# Fitting a Minibinder to a Response Regulator Receiver Domain

A protein surface that mixes exposed hydrocarbon with charged groups poses a chemical problem: a partner must cover the nonpolar side chains without leaving nearby charges cut off from water. The target here, a response regulator receiver domain-containing protein from *Flavobacterium*, presented such a surface to a 63-residue minibinder.

Target sequence: MKKHIFIIDDDPISIIILKKNLELIAISEEIVTFSNGKDAFNHLEKEYLKNEQYVIFLDINMPEMNGWEFLNKVEHLITSQNTSIYLLTSSINKADMEKAKQFLLIEKYLSKPICKEVLIEIKEKNKL

Starting binder: SKYNFTKDDFIRLFKQFGAKEIREIIAEFMAGKSLQEKGEVLIENVEGDTSEEAIEKGMKKLQ

Structure prediction before any mutation:
């Protein structure tokens, strides 16, 4: 089964850090990056396949379409059966943590940068 | 995409990675061949001391 890894974040340094850490734990899958939620949504609208696996690292704080708005738009397009979203923030807060629990698509709510131990757990859980 | 890395960008990168990884990041993402060479100078100046002050000193040498 084909496996997709997406990073959706408007901060290029955050993208670089996450991408390098994924490579360091021997992730061999192609990593596709989007600098905004709109481009990521448009890609999924065209290319999403229910018989393929998707692991998405999604930043909350983005201009134009933030992480929450992205989640609301994809909720009718993608399913938690083949897609796991890891919601990322620079600062954990309780209100956003509780809000994240309302989305079946969200596997975890995590602070950036994601440490290697957590990335290894994500790798194992998603069989990457 | 190629970037012009700021001092703060390098501070963030050196908090996460050692010299080998930083060289790979510079080669992949930093604009211009002469900038890649300047990145090596920065790495030599900050190796073993990744404080903001050490990074700032290293970046001044690149100007």
């Amino acid at each position: 089964m084909k496996k997709h890894i997406f990073i959706i974040d408007d901060d290029p340094i955050s993208i670089i850090i996450l991408k390098k850490n994924l490579e360091l734990i021997a992730i061999s899958e192609e990593i596709v990056t989007f600098s905004n939620g709109k481009d990521a949504f448009n890609h999924l609208e065209k290319e999403y396949l229910k018989n393929e696996q998707y692991v998405i690292f999604l930043d909350i704080n983005m201009p134009e379409m933030n992480g929450w708005e992205f989640l609301n738009k994809v909720e009718h397009l993608i399913t938690s059966q083949n897609t796991s979203i890891y919601l990322l923030t620079s600062s954990i807060n309780k209100a956003d943590m509780e809000k994240a629990k309302q989305f079946l698509l969200i596997e975890k709510y995590l602070s950036k940068p994601i440490c290697k131990e957590v990335l290894i757990e994500i790798k194992e859980k998603n069989k990457l | 995409s190629k970037y012009n890395f700021t001092k703060d960008d390098f501070i963030r990168l050196f908090k996460q990675f050692g010299a080998k990884e930083i060289r790979e990041i510079i080669a992949e993402f930093m604009a211009g061949k002469s900038l890649q060479e300047k990145g090596e100078v920065l790495i030599e100046n900050v190796e073993g001391d990744t404080s903001e002050e050490a990074i700032e000193k290293g970046m001044k040498k690149l100007q």

On the target, I13, I16 and I17 formed a hydrophobic helical patch, extended by P12, L24 and the loop residue P113. Around it lay polar S14 and N21 and charged D11, K19, K20 and E23.

All structures and outcomes described here were computed, and none was measured. Each mutant was made from, and compared with, the best design so far, called the parent.

## R12→Y/Q16→M/F29→W

In the binder's first helix, R12 formed a salt bridge with target D11, hydrogen-bonded to S14 and lay against I13, while binder Q16 touched target I17 and P113. F29, in the second helix, met target I16. Predicted affinity decreased sharply when all three were replaced, and the mutant could not be placed reliably. Losing the arginine's ion pair was a plausible cause, although the mutations could not be separated.

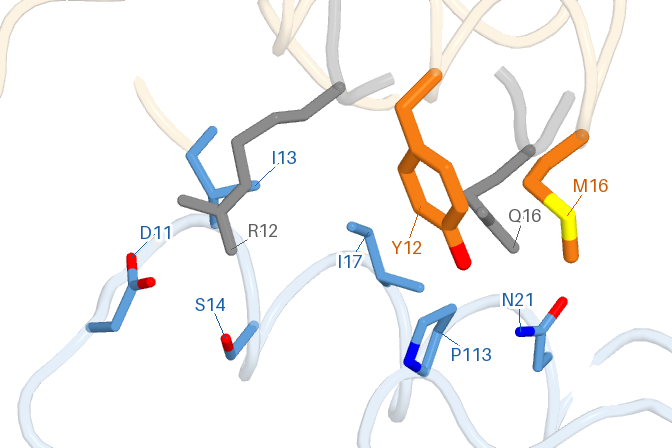
R12→Y and Q16→M near target D11, S14, I17 and P113, with old side chains gray, new ones orange and target residues blue. Only one of the repeated predictions is pictured each time, with dashes for its possible hydrogen bonds; the discussion ignores those that don't recur across predictions.

## R12→T/L13→K/E21→Y/F29→W

Besides altering R12 and F29, this mutant replaced binder L13, which grazed the target's three central isoleucines, and E21, which rested on target L24 from the second helix. It was predicted to bind far worse, with no dependable binding geometry. Threonine could not reproduce the salt bridge to target D11, and lysine may have brought a charge too near the hydrophobic patch.

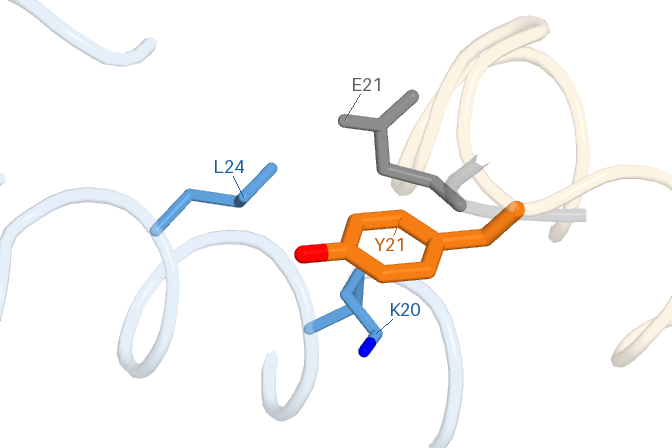
E21→Y, superimposed on the parent's pose, beside target K20 and L24.

## Q16→D/F17→R/E24→P

The binder's loop residue F17 contacted target I17, K20, N21 and L24. Its neighbor Q16 met target I17 and P113, and binder E24 paired with target K20. The predicted effect was strongly negative, and no clear complex emerged. Two new charges facing largely nonpolar surface may have been costly, while proline removed a salt bridge and could have distorted the second helix.

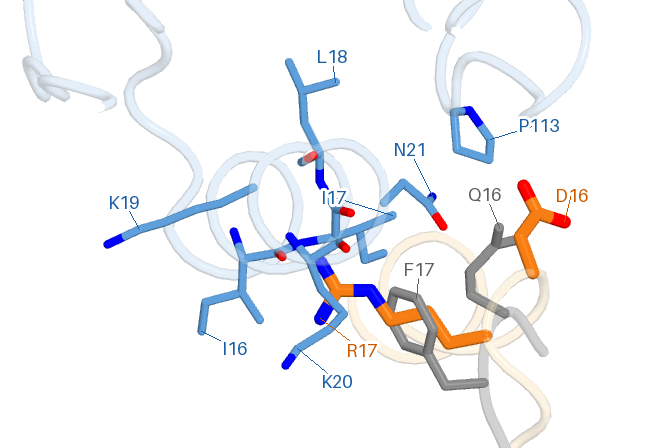
F17→R and Q16→D, overlaid on the parent's pose, near target I17, K20, N21 and P113.

## F5→I/D9→F/Q16→V

F5, in a binder loop, covered target I13 and I16. In the first helix, D9 also touched target I13, and Q16 reached I17 and P113. Predicted affinity was lower for this mutant. Valine kept the glutamine's partners, but I5 had no lasting contact and F9 only brushed target I13 and I16. Binder L13 settled against target I17, while binder E28 lost its salt bridge to target K19. The new ring at position 9 apparently did not replace the one removed from position 5.

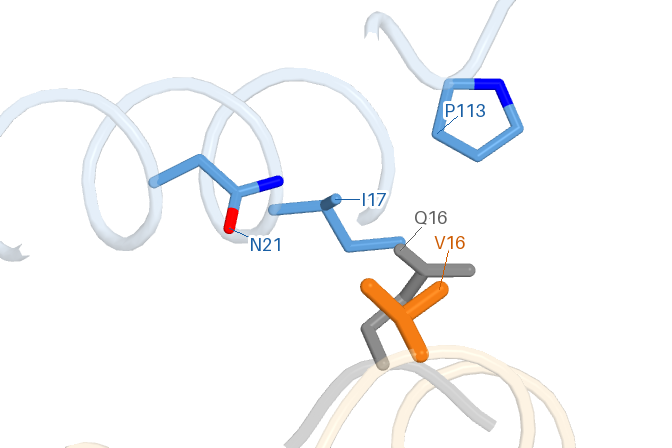
Q16→V beside target I17, N21 and P113.

## Y3→V/F10→Y/F29→Y/A31→P

Binder Y3 touched target P12 from a loop, and F29 lay against target I16. F10 in the first helix and A31 in a loop had no persistent target contact. Predicted affinity increased, and this mutant became the parent.

Y29 still met target I16, whereas V3, Y10 and P31 did not engage the target, so the contact with P12 appeared dispensable. Tyrosine preserves an aromatic face while adding a hydroxyl, which might suit the border of a hydrophobic patch, but no single mutation could be credited.

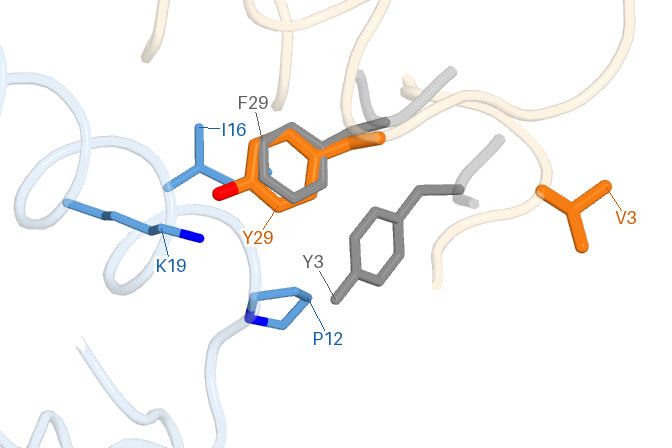
F29→Y and Y3→V with target P12, I16 and K19.

## Q16→F/I25→V/Y29→F

I25, in the binder's second helix, lay against target I16 and K20. It was shortened alongside mutations of Q16, which met target I17 and P113, and Y29, which met I16. The combination was predicted to destabilize the complex greatly. All three new residues kept the same partners, so the contacts did not explain the loss. Valine may have filled its space less completely than isoleucine.

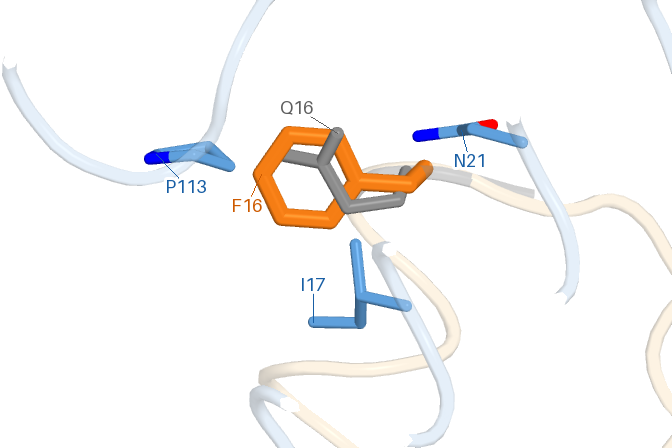
Q16→F next to target I17, N21 and P113.

## I25→Y

A single mutation exchanged the binder isoleucine that touched target I16 and K20 for tyrosine. Predicted affinity was much lower, and the binder had no well-defined position on the target. Here the effect belonged to one residue. A long, rigid ring probably could not fit where the compact, branched side chain had been.

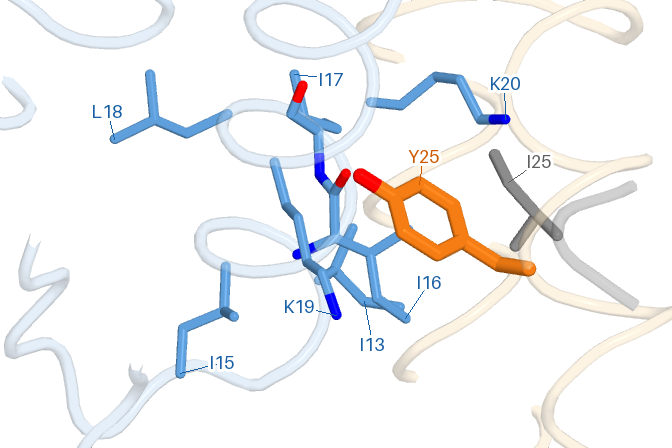
I25→Y, placed on the parent's pose, among target residues including I16, I17 and K20.

## F5→I/Q16→V/I25→P

These binder positions spanned the patch, with F5 on target I13 and I16, Q16 on I17 and P113, and I25 on I16 and K20. The mutant was predicted to bind much worse and gave no trustworthy arrangement. Proline lacks a backbone amide hydrogen and may have disrupted the second helix, although the other two mutations had also appeared in an earlier unfavorable mutant.

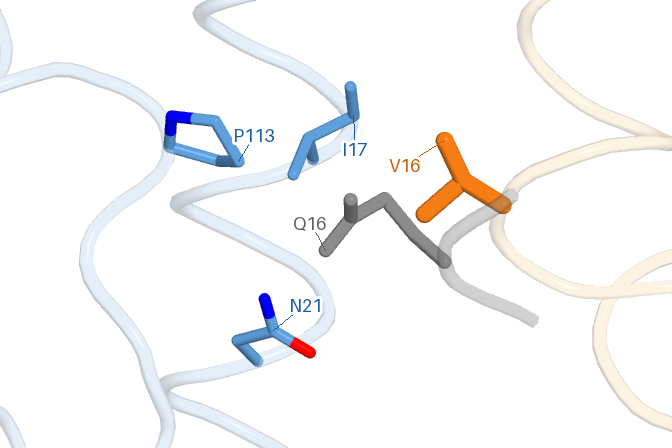
Q16→V and the nearby target residues I17, N21 and P113.

## Q16→H/Y29→F/I55→V

Binder Q16 contacted target I17 and P113, and Y29 contacted target I16, while I55 in the fourth helix lay outside the interface. The predicted effect was negative. Histidine and phenylalanine retained the old contacts and V55 added none, leaving no obvious cause. Both mutants that restored F29 fared worse, which hinted at a role for the hydroxyl, but both also replaced Q16.

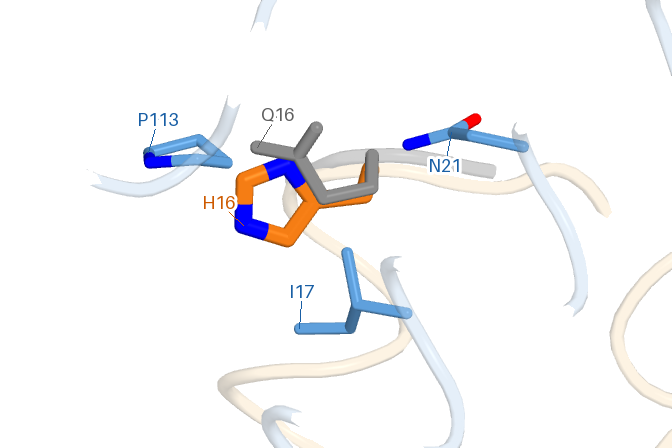
Q16→H alongside target I17, N21 and P113.

## F5→Y/E21→M/E24→M/E28→Y

Three glutamates lined the binder's second helix: E21 touched target L24, E24 paired with target K20, and E28 paired with target K19 while lying near the like-charged E23. They were replaced together with F5, which covered target I13 and I16. Predicted affinity decreased steeply.

The binder adopted a different pose, with Y5 on target I13, I17 and P113, M21 on I17 and K20, M24 on I16, and Y28 on P12 and I13. The salt bridges may have helped set the original orientation, because nonpolar contacts are less selective about their partners.

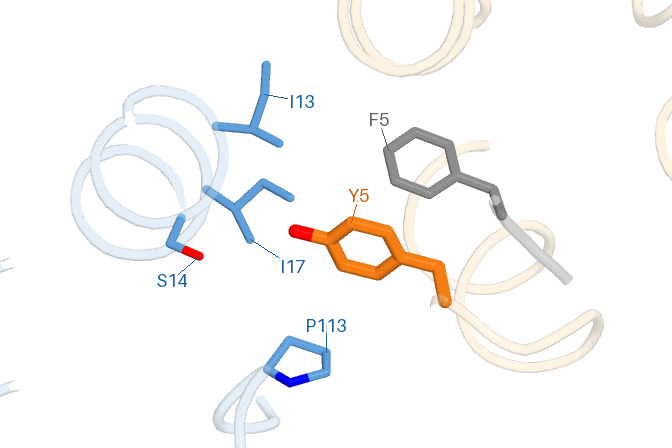
F5→Y, with the parent overlaid on the mutant's pose, near target I13, S14, I17 and P113.

## I22→V/I26→V/E56→K

Binder I22 and I26 in the second helix and E56 in the fourth had no sustained contact with the target. The mutations were predicted to stabilize the complex and were carried forward. The new residues made no steady contact either, so any explanation was indirect. The smaller valines might have adjusted how the second helix sat within the binder, or the charge reversal might have improved its electrostatics.

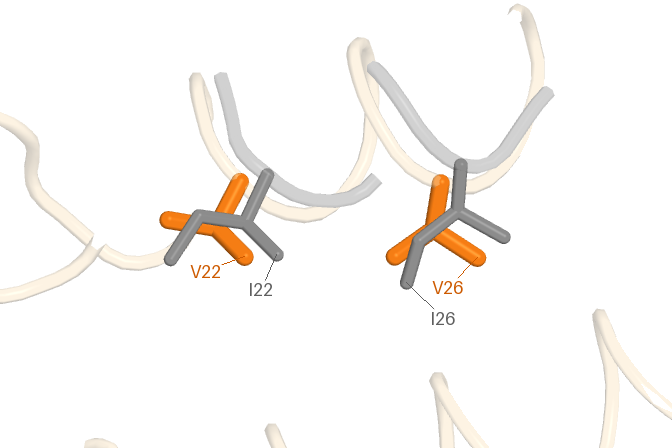
I22→V and I26→V, with no target residue near enough to be drawn.

## R12→E/E28→I/Y29→S

In the new parent, R12 still engaged target D11, I13 and S14, and Y29 covered target I16. Binder E28 lay near target E23 but no longer paired with K19. Predicted affinity was far lower after these replacements, and the binding geometry was uncertain. Any relief of repulsion at position 28 was probably outweighed by setting a glutamate near target D11 and removing the ring from I16.

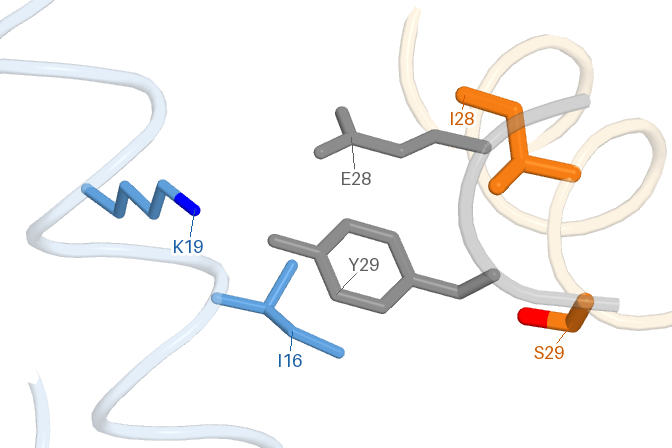
E28→I and Y29→S, superimposed on the parent's pose, beside target I16 and K19.

## R12→H/F17→S/E21→D/E24→A

Four binder side chains were shortened. R12 had reached target D11, I13 and S14, and F17 had spanned I17, K20, N21 and L24. Both glutamates had touched target K20, with E21 also meeting L24. The predicted effect was large and negative, and no reliable pose remained. The shorter residues presumably could neither make the salt bridges nor cover the same nonpolar surface.

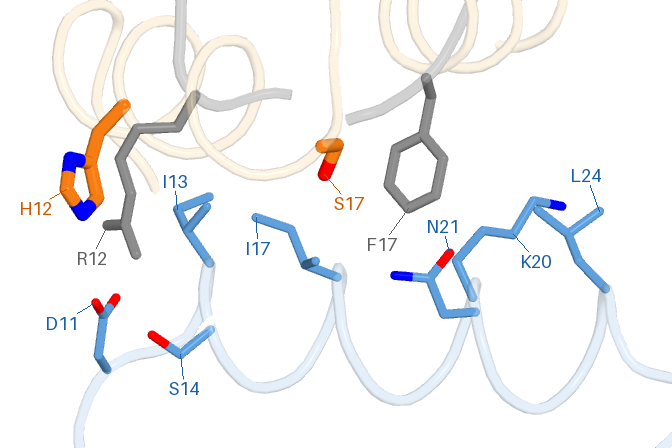
R12→H and F17→S, overlaid on the parent's pose, near target D11, S14, I17, K20 and L24.

## K7→A/G18→S/G58→A

None of these binder residues contacted the target consistently: K7 lay in the first helix, G18 in the loop beside F17, and G58 in the fourth helix. The mutant was predicted to bind better and became the parent. Its new side chains also stayed off the target. Alanine favors helices, especially in comparison with glycine, so a steadier fold was one possible explanation for the combined effect.

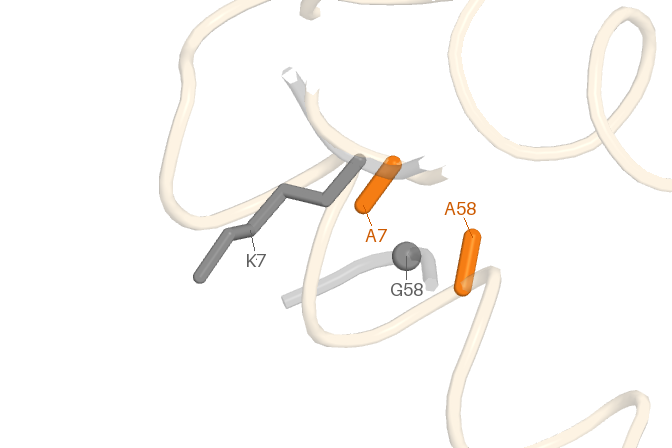
K7→A and G58→A, with no target residue close enough to show.

## M30→A

M30 sat in the binder loop just after Y29 and had no regular partner on the target. Predicted affinity was higher with alanine, and the mutation was kept. The gain could be assigned to this position alone, yet A30 formed no contact that accounted for it. Trimming a long, flexible side chain may have helped the end of the second helix settle.

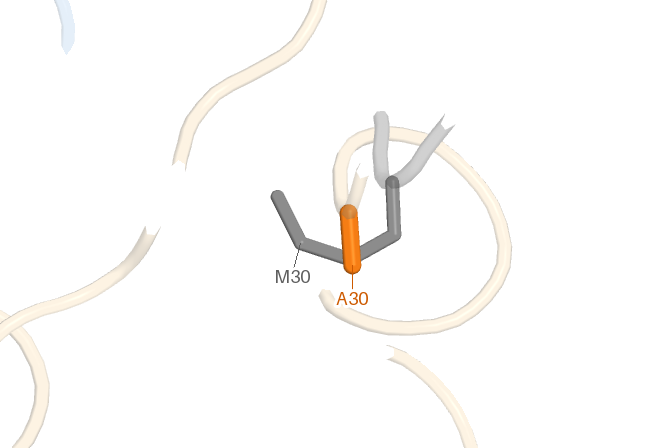
M30→A, with no target residue within drawing range.

## D9→I/E21→W/I25→E

Binder D9 touched target I13, E21 lay along target K20 and L24, and I25 met target I16 and K20. Together the mutations were predicted to destabilize the complex severely, leaving no credible placement. A carboxylate beside target I16 was a likely liability, although the bulky tryptophan or the loss of D9 could also have contributed.

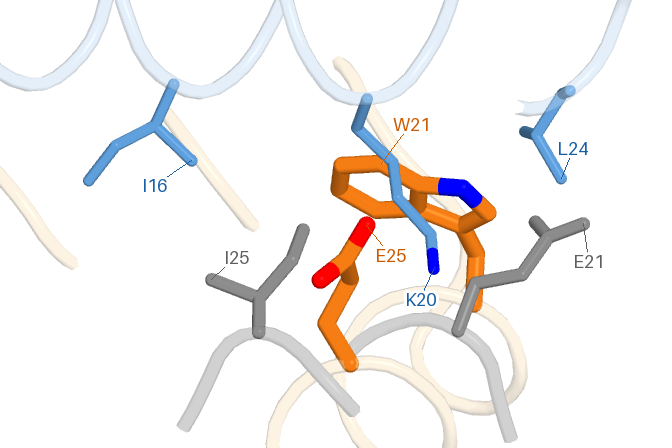
E21→W and I25→E, placed on the parent's pose, near target I16, K20 and L24.

## I25→E

Binder I25, which rested on target I16 and K20, was now changed to glutamate alone. Predicted affinity decreased greatly. E25 kept both partners and even formed a salt bridge with K20, and binder E28 was no longer close to target E23. These apparent benefits probably did not repay the cost of stripping water from a charge and pressing it against isoleucine.

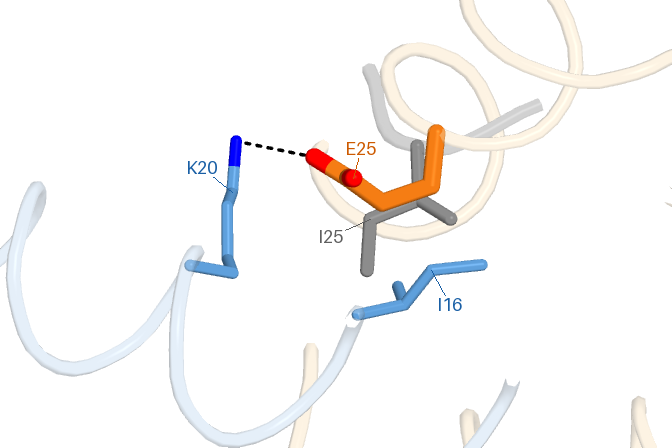
I25→E beside target I16 and K20.

## Y3→V/K7→A/F10→Y/G18→S/I22→V/I26→V/F29→Y/M30→A/A31→P/E56→K/G58→A

The best design overall was the parent obtained with M30→A, which carried these accumulated mutations.

Final binder: SKVNFTADDYIRLFKQFSAKEVREIVAEYAPGKSLQEKGEVLIENVEGDTSEEAIKKAMKKLQ

It was predicted to bind far better than the starting design, and its interface was modelled with confidence. Of the mutated residues, only Y29 steadily touched the target, suggesting that much of the gain came from the scaffold supporting the interface.

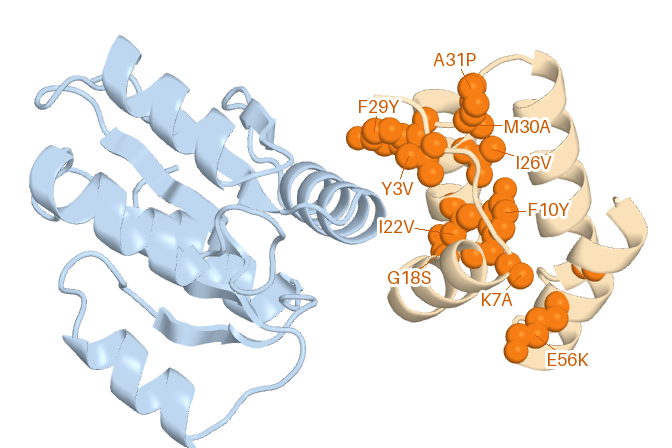
The whole final complex, with the target pale blue, the binder pale orange and side chains that differ from the start as orange spheres.

## What the target asked of a binder

The predictions favored nonpolar cover for the target's isoleucines: binder F5 over I13 and I16, F17 over I17 and toward L24, and an aromatic residue at position 29, tyrosine in the best design, against I16. The clearest preference was for isoleucine at binder position 25, where either tyrosine or glutamate alone greatly lowered predicted affinity.

Around this core, the favored designs kept polar side chains. Binder R12 paired with target D11 and S14, and E24 with target K20. Binder D9 lay on target I13, Q16 on I17 and P113, and E21 on K20 and L24. Outside position 25, these interface preferences were less certain because they rested on combined mutations.

The predictions argued against placing charges on the hydrophobic patch, putting proline in the second helix, and shortening the polar rim or making it nonpolar. They favored preserving the main contacts while making modest changes, often to smaller side chains, elsewhere in the binder.